Designing a nanobody against fructokinase

The target surface covered here joins a helix, neighboring β-strands and their loops, mixing nonpolar patches with charged side chains. It belongs to a fructokinase from Bacteroidota, and the binder is a nanobody whose three recognition loops are CDR1, CDR2 and CDR3.

Target sequence: MLKINDEEIVILSRMFGLPTDMTEAGLALKRQYALQEVILTCGTQGSYVFHDRGISFLHTPQVEVADTVGAGDSFTAGFCASLLRGCPIPEAHARAVAVSAYVCSQHGAMPRLPEELLQDRAPELG

Starting nanobody: QVQLQESGGGLVQAGGSLRLSCAASGTISHRYFMGWYRQAPGKEREFVAAISRSGYPFYADSVKGRFTISRDNAKNTVYLQMNSLKPEDTAVYYCAVERGFGDGFENADYWGQGTQVTVSS

Here is the predicted structure of the unmutated complex.
């Protein structure tokens, strides 16, 4: 599994001669390096998960941002925890987005998560 | 604003072939994929195929090896060549323009009106 942001994909595209289009670069990374998943975050615009059964895209929820510290780590934690519970990729992606958005709306790197974000089902995103 | 127009549906015997077309009007961002979904009576809409702007294809397992997706960027048109058709392929086929696709999620920003495909045994 590889997780990168929209700035990092540009650097990797130059290093490995990938397409300049971000989604084509993500596809190329997954294919050329036989990755199970590639996660591409695009800040406030949304995030992609490139996987074997397709591509999941979700808009970034609009939240009042207090602190972005720990948002990336909480995204990864939410995604991986959901996969370990047997959730399909689209649900794991939705969980990761929701956890990350919540962390961004709180102060500190590791805020206490609401019980609804710890459930096995995909949260509603808004 | 994007508008999608499907064509090429119809009635065909099992083992036959059909070619669907979907012409898009308007501007499509390079981050979008064009693709096809289908919905049989009493069933949920399911993913069939999608293609990236550069022509990289994706297929549902149920159609791999039988269906081929392609696109003509100059005409803003996507094609679905359907070979070796089976009665279970009977459905309304919808063209979609979307940033994500696959099983379990419908994220299409734009949908076509649908075209009926009927495969008789």
């Amino acid at each position: 599994m590889l997780k990168i942001n929209d700035e990092e994909i540009v650097i990797l595209s130059r290093m490995f001669g990938l397409p300049t289009d971000m989604t084509e670069a993500g596809l190329a990374l997954k294919r050329q390096y036989a990755l199970q998943e590639v996660i591409l975050t695009c800040g406030t615009q949304g995030s992609y998960v490139f996987h074997d059964r397709g591509i999941s895209f979700l808009h970034t929820p609009q939240v009042e941002v207090a602190d972005t510290v720990g948002a990336g780590d909480s995204f990864t934690a939410g995604f991986c925890a959901s996969l370990l519970r047997g959730c399909p990729i689209p649900e794991a992606h939705a969980r990761a987005v929701a956890v990350s958005a919540y962390v961004c709306s709180q102060h500190g790197a590791m805020p206490r998560l609401p019980e609804e974000l710890l459930q096995d089902r995909a949260p509603e995103l808004g | 604003q994007v508008q999608l127009q499907e064509s090429g549906g119809g009635l065909v015997q099992a083992g036959g072939s059909l070619r669907l077309s979907c012409a898009a009007s308007g501007t499509i961002s390079h981050r979008y994929f064009m693709g096809w979904y289908r919905q049989a009576p009493g069933k949920e809409r399911e993913f069939v195929a999608a293609i990236s702007r550069s022509g990289y294809p994706f297929y549902a397992d149920s159609v791999k090896g039988r269906f081929t997706i392609s696109r003509d960027n100059a005409k803003n048109t996507v094609y679905l060549q359907m070979n070796s058709l089976k009665p279970e392929d009977t459905a309304v086929y919808y063209c979609a323009v979307e940033r994500g696709f696959g099983d379990g999620f419908e994220n299409a920003d734009y949908w076509g009106q649908g075209t009926q495909v009927t495969v008789s045994s």

All structures and effects come from computation, and none is measured in an experiment. Residues are numbered sequentially along each chain, without an antibody numbering scheme. Mutations are always in the binder, and each trial is compared with the incumbent, the best design so far.

Trial 1. What do F101L and F105I do in CDR3? F101 rests on target G54 and I55, sharing a backbone hydrogen bond with I55, while F105 lies against target L58 and P90. Prediction: computed binding goes down sharply. The nanobody adopts a different pose, with L101 touching target K30, R53 and G54, and I105 finding no steady partner. Losing aromatic surface may unseat the loop, though neither mutation can be blamed individually.

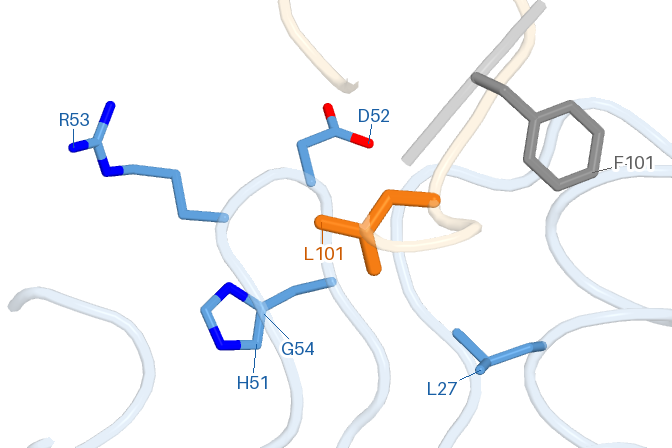
F101L near target L27 and H51 to G54, with the earlier binder overlaid; close-ups show old side chains gray, new ones orange and target residues blue. The close-ups each come from a single predicted structure, whose polar contacts are dashed; the description keeps to bonds found in a majority of the models.

Trial 2. How does CDR3 respond to G102K and N107S? G102 grazes target R53, and N107 hydrogen-bonds to the backbone of target F57. Prediction: the pair is computed to be highly unfavorable. No reliable pose emerges. Lysine may restrict the loop or repel the target arginine, and serine may be too short to reach F57.

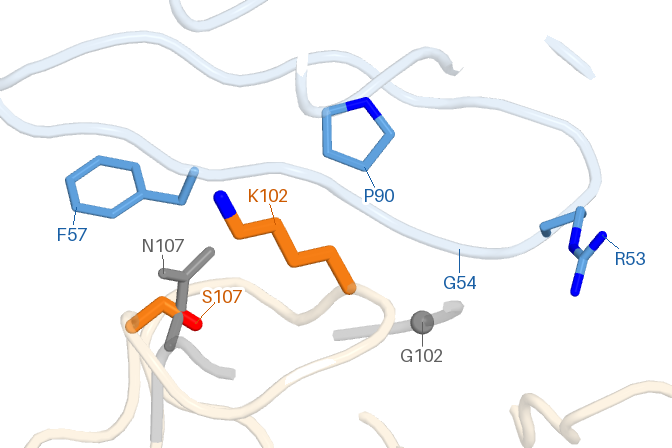
G102K and N107S with target R53, G54, F57 and P90.

Trial 3. What follows from S54K in CDR2 and E98R in CDR3? S54 hydrogen-bonds to target E24, while E98 has no steady target contact. Prediction: the modelled interface improves, and this variant becomes the incumbent. K54 lies against target P19 and E24, with a backbone hydrogen bond to E24; R98 also lacks a steady partner. Binder R31, F33 and Y56 gain contacts with target Y48, F50 and K30, respectively, while F101 loses its packing and D103 its salt bridge to target R53. Added positive charge may suit the acidic patch around E24, but the two mutations share the credit.

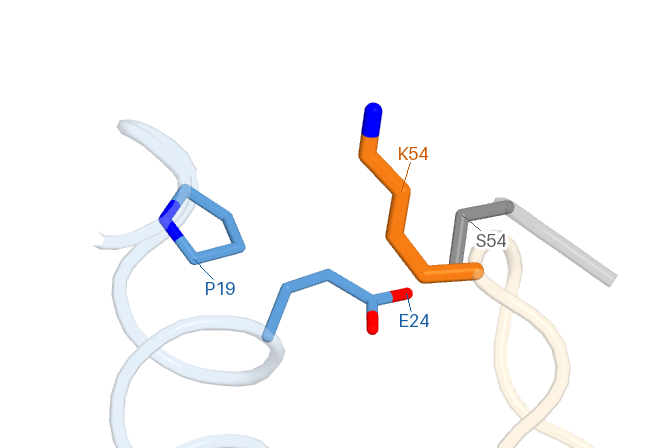
S54K with target P19 and E24.

Trial 4. Can CDR3 take R99I together with G100I? R99 leans on target F57, and G100 only brushes target I55 and F57. Prediction: the variant underperforms badly in silico. The model cannot place it with confidence. Two adjacent β-branched residues may stiffen the loop, and isoleucine lacks arginine's reach and charge.

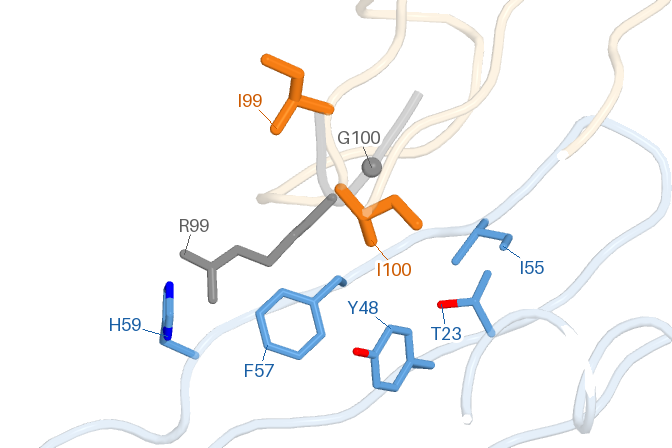
R99I and G100I with target T23, Y48, I55, F57 and H59.

Trial 5. What about F33L in CDR1, combined with R99K? F33 sits against target L27, F50 and I55, and R99 against target F57. Prediction: the combination is predicted to be severely damaging. Its pose is uncertain. Leucine keeps the nonpolar character and lysine the charge, so the flat shapes of the original side chains may matter at one or both positions.

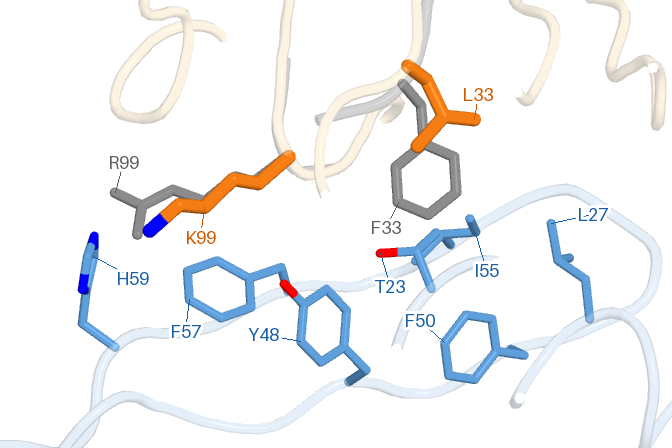
F33L and R99K with target T23, L27, Y48, F50, I55, F57 and H59.

Trial 6. What happens with F58W in CDR2? F58 contacts target L27, H51, G54 and I55. Prediction: computed binding goes up, and W58 joins K54 and R98 in the new incumbent. Tryptophan keeps the packing on L27, G54 and I55 and adds hydrogen bonding to the backbone of H51 and G54. Binder F101 regains its packing on target I55, while F33 leaves target L27. The indole probably suits this site by combining a broad ring with an NH donor that phenylalanine lacks.

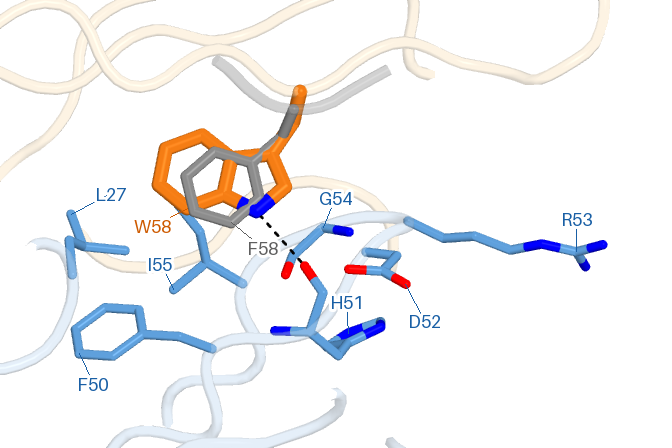
F58W with target L27 and F50 to I55.

Trial 7. How do R31M in CDR1 and F105T in CDR3 fare? Binder R31 makes a backbone hydrogen bond to target Y48, and F105 rests on target L58. Prediction: the pair is predicted to be tolerated, without displacing the incumbent. M31 retains the bond and packs against target M22 and Y48, and binder R99 also meets Y48. T105 only skims target I55 and S56. Either neither original side chain matters much, or gains offset losses.

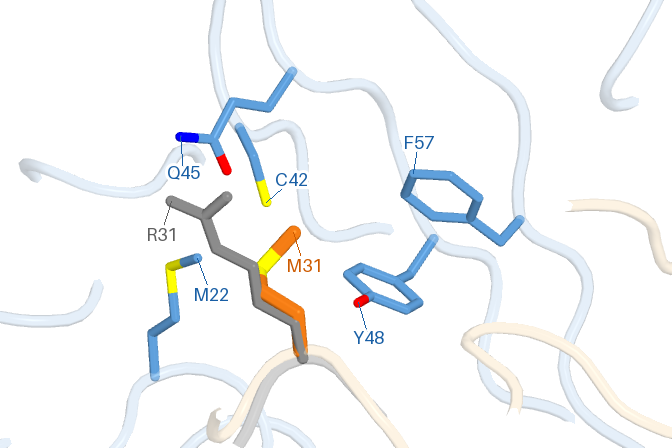
R31M with target M22, C42, Q45, Y48 and F57.

Trial 8. What is the effect of R53D in CDR2? Binder R53 forms a salt bridge with target D21 and a backbone hydrogen bond with target E24. Prediction: the modelled interface deteriorates greatly. D53 has no steady contact, and the pose shifts. Binder H30 and R31 lose their backbone bonds to target T23 and Y48, although D103 recovers its salt bridge to target R53. The likely cause is repulsion between the new aspartate and target D21 and E24.

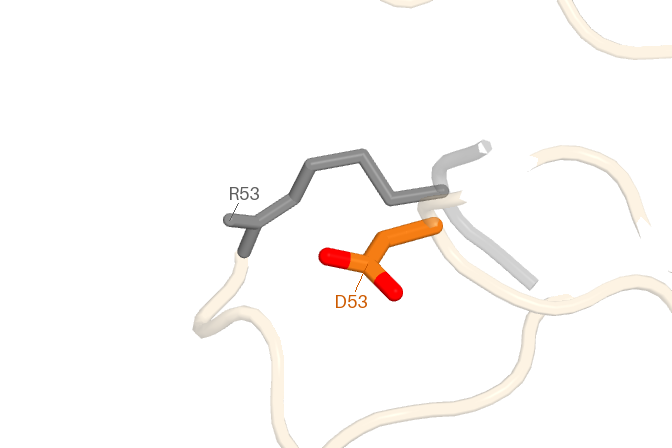
R53D with the earlier binder overlaid and no target residue near enough to draw.

Trial 9. Does H30T in CDR1 make a difference? H30 lies against target D21 and T23, with a backbone hydrogen bond to T23. Prediction: computed binding is essentially unchanged, so H30 stays. T30 preserves the backbone bond and hydrogen-bonds to D21, which plausibly makes up for the lost ring packing.

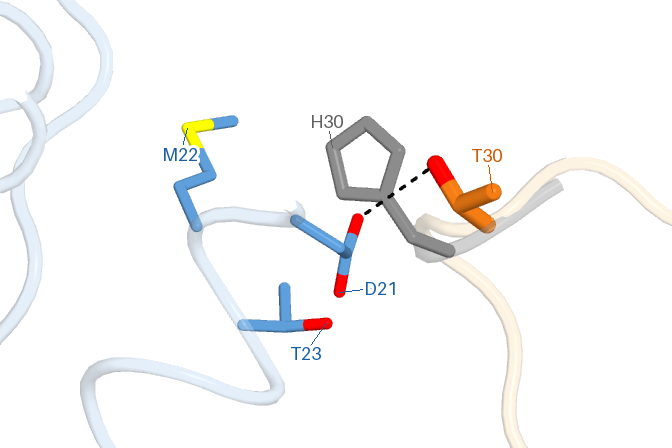
H30T with target D21, M22 and T23.

Trial 10. What comes of pairing F33W with F101L? F33 now nestles among target T23, Y48, F50 and I55, while F101 has both packing and a backbone bond with I55. Prediction: the pair is computed to be strongly unfavorable. W33 touches target T23, L27 and I55 and hydrogen-bonds to T23, but no longer packs against Y48 or F50. L101 keeps both links to I55 and adds target G54. Binder Y56 gains a hydrogen bond to target R31, but binder H30, R31 and R53 all lose backbone bonds. The bulkier ring may push these residues out of position, though F101L could also contribute.

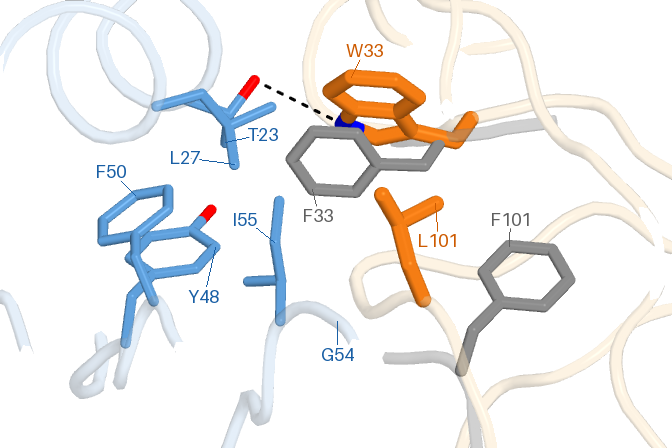
F33W and F101L with target T23, L27, Y48, F50, G54 and I55.

Trial 11. And F33Y with F101L? Again, F33 starts against target T23, Y48, F50 and I55, and F101 against I55. Prediction: this variant falls far below the incumbent in silico. No dependable pose is found. The hydroxyl may fit poorly in a largely nonpolar site, but F101L is present here as in trials 1 and 10, and could account for all three results.

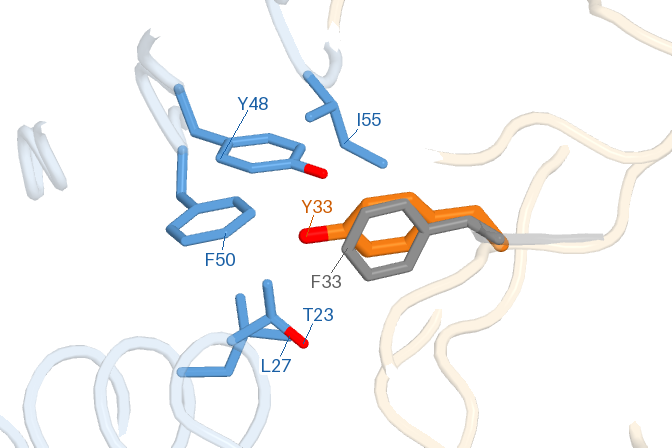
F33Y overlaid on the earlier design's pose, with target T23, L27, Y48, F50 and I55.

Trial 12. Where do W58N and F101I lead? W58 covers target L27, G54 and I55 and bonds to the backbone of H51 and G54; F101 packs against and bonds to target I55. Prediction: computed binding drops steeply. The binder's placement becomes uncertain. Asparagine can donate hydrogen bonds but offers little nonpolar surface, and removing two rings from around I55 probably costs too much packing.

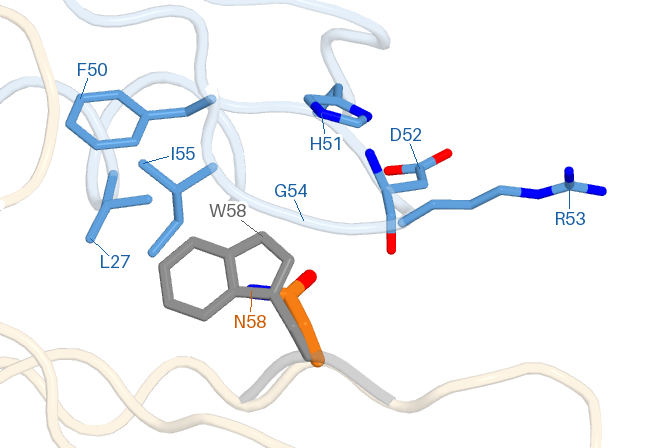
W58N overlaid on the earlier design's pose, with target L27 and F50 to I55.

Trial 13. What does R99E do on its own? R99 rests on target F57 and hydrogen-bonds to target H59. Prediction: the mutation is predicted to be very damaging. The model settles on no trustworthy pose. Glutamate reverses the charge and removes the guanidinium group, which can lie against an aromatic ring and donate hydrogen bonds. A need for that group would also fit the isoleucine and lysine results, although those involve second mutations.

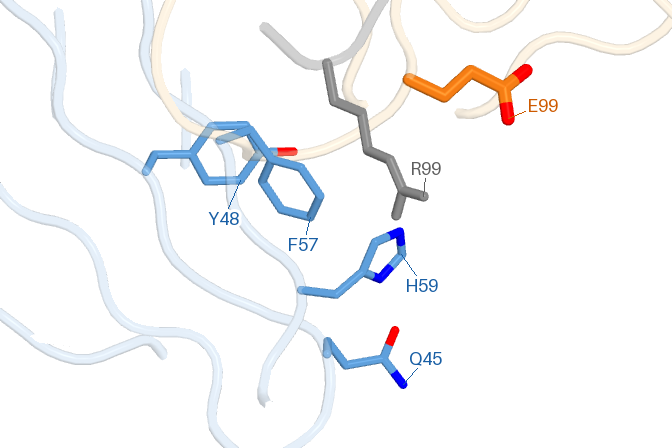
R99E overlaid on the earlier design's pose, with target Q45, Y48, F57 and H59.

Trial 14. How does F101G alone compare? F101 meets target I55 through both its ring and its backbone. Prediction: the modelled interface deteriorates markedly. No convincing pose remains. Glycine could still form the backbone bond, so the ring probably matters for packing or for holding the loop in shape. The leucine and isoleucine variants are consistent with this.

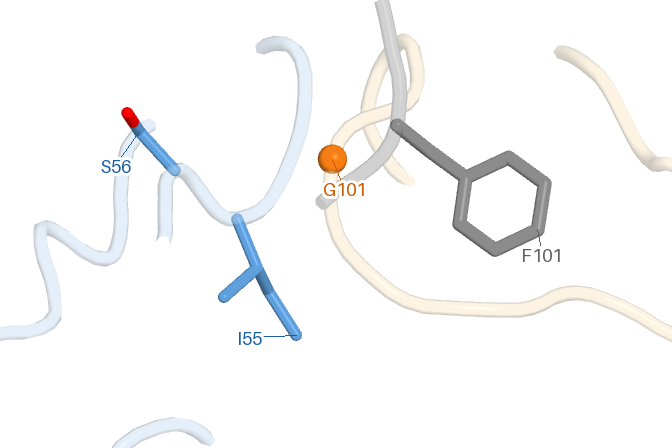
F101G with target I55 and S56.

Trial 15. What does R53L bring to CDR2? Binder R53 pairs with the charge of target D21 and bonds through its backbone to target E24. Prediction: the variant performs about as well as the incumbent in silico and is not adopted. L53 keeps the backbone bond without the salt bridge, while binder F33 loses contact with target T23 and R99 its bond to target H59. The salt bridge thus appears dispensable, suggesting that the trouble with aspartate is its negative charge.

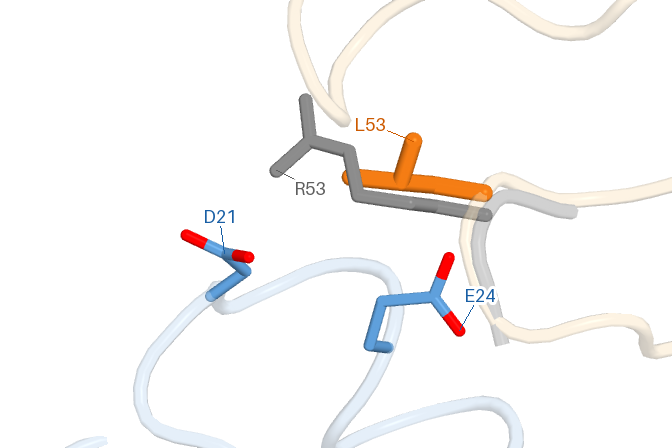
R53L with target D21 and E24.

Trial 16. How does F105M play out in CDR3? F105 lies against target L58. Prediction: the mutation is computed to be neutral, and the incumbent stands. M105 makes only a glancing contact with L58. Together with the threonine result, this suggests that the ring contributes little here.

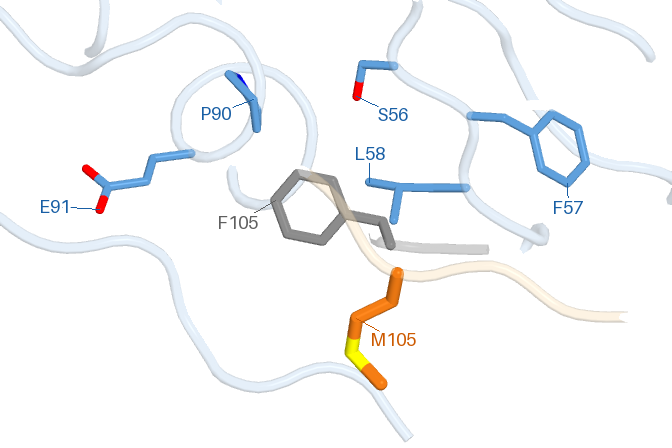
F105M with target S56, F57, L58, P90 and E91.

The best design overall carries S54K, F58W and E98R. It outperforms the starting nanobody in silico, and its interface is modelled with confidence.

Final nanobody: QVQLQESGGGLVQAGGSLRLSCAASGTISHRYFMGWYRQAPGKEREFVAAISRKGYPWYADSVKGRFTISRDNAKNTVYLQMNSLKPEDTAVYYCAVRRGFGDGFENADYWGQGTQVTVSS

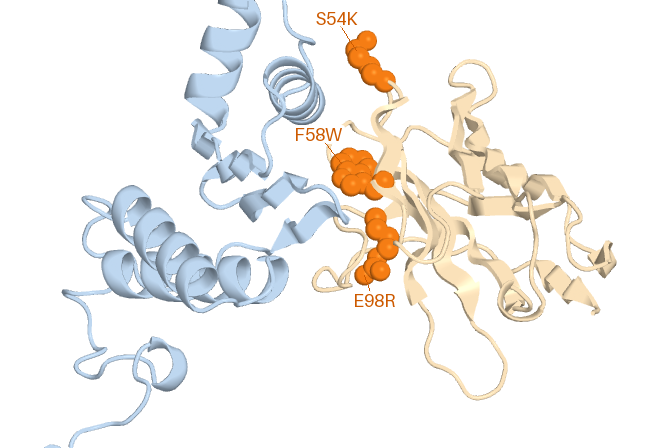
The whole final complex, with the target pale blue, the binder pale orange and side chains that differ from the start as orange spheres.

What does this target want? The predictions favor aromatic side chains around target L27, F50 and I55. Tryptophan at binder position 58 is the one mutation predicted to be advantageous on its own, offering both packing and hydrogen bonds to the target backbone. They also favor phenylalanine at binder 101 and arginine at 99, beside target F57 and H59. Phenylalanine is the safest choice at 33, although its replacements are never tested alone.

Along the acidic patch of target D21 and E24, the predictions favor a positive or neutral residue at binder 53, and lysine at 54 together with arginine at 98. Binder positions 30, 31 and 105 look more permissive, with the backbone bonds at 30 and 31 surviving the tolerated mutations. The models argue against negative charge at 53 or 99, stripping the ring from 101, and the tested combinations that replace the CDR3 glycines with bulky residues.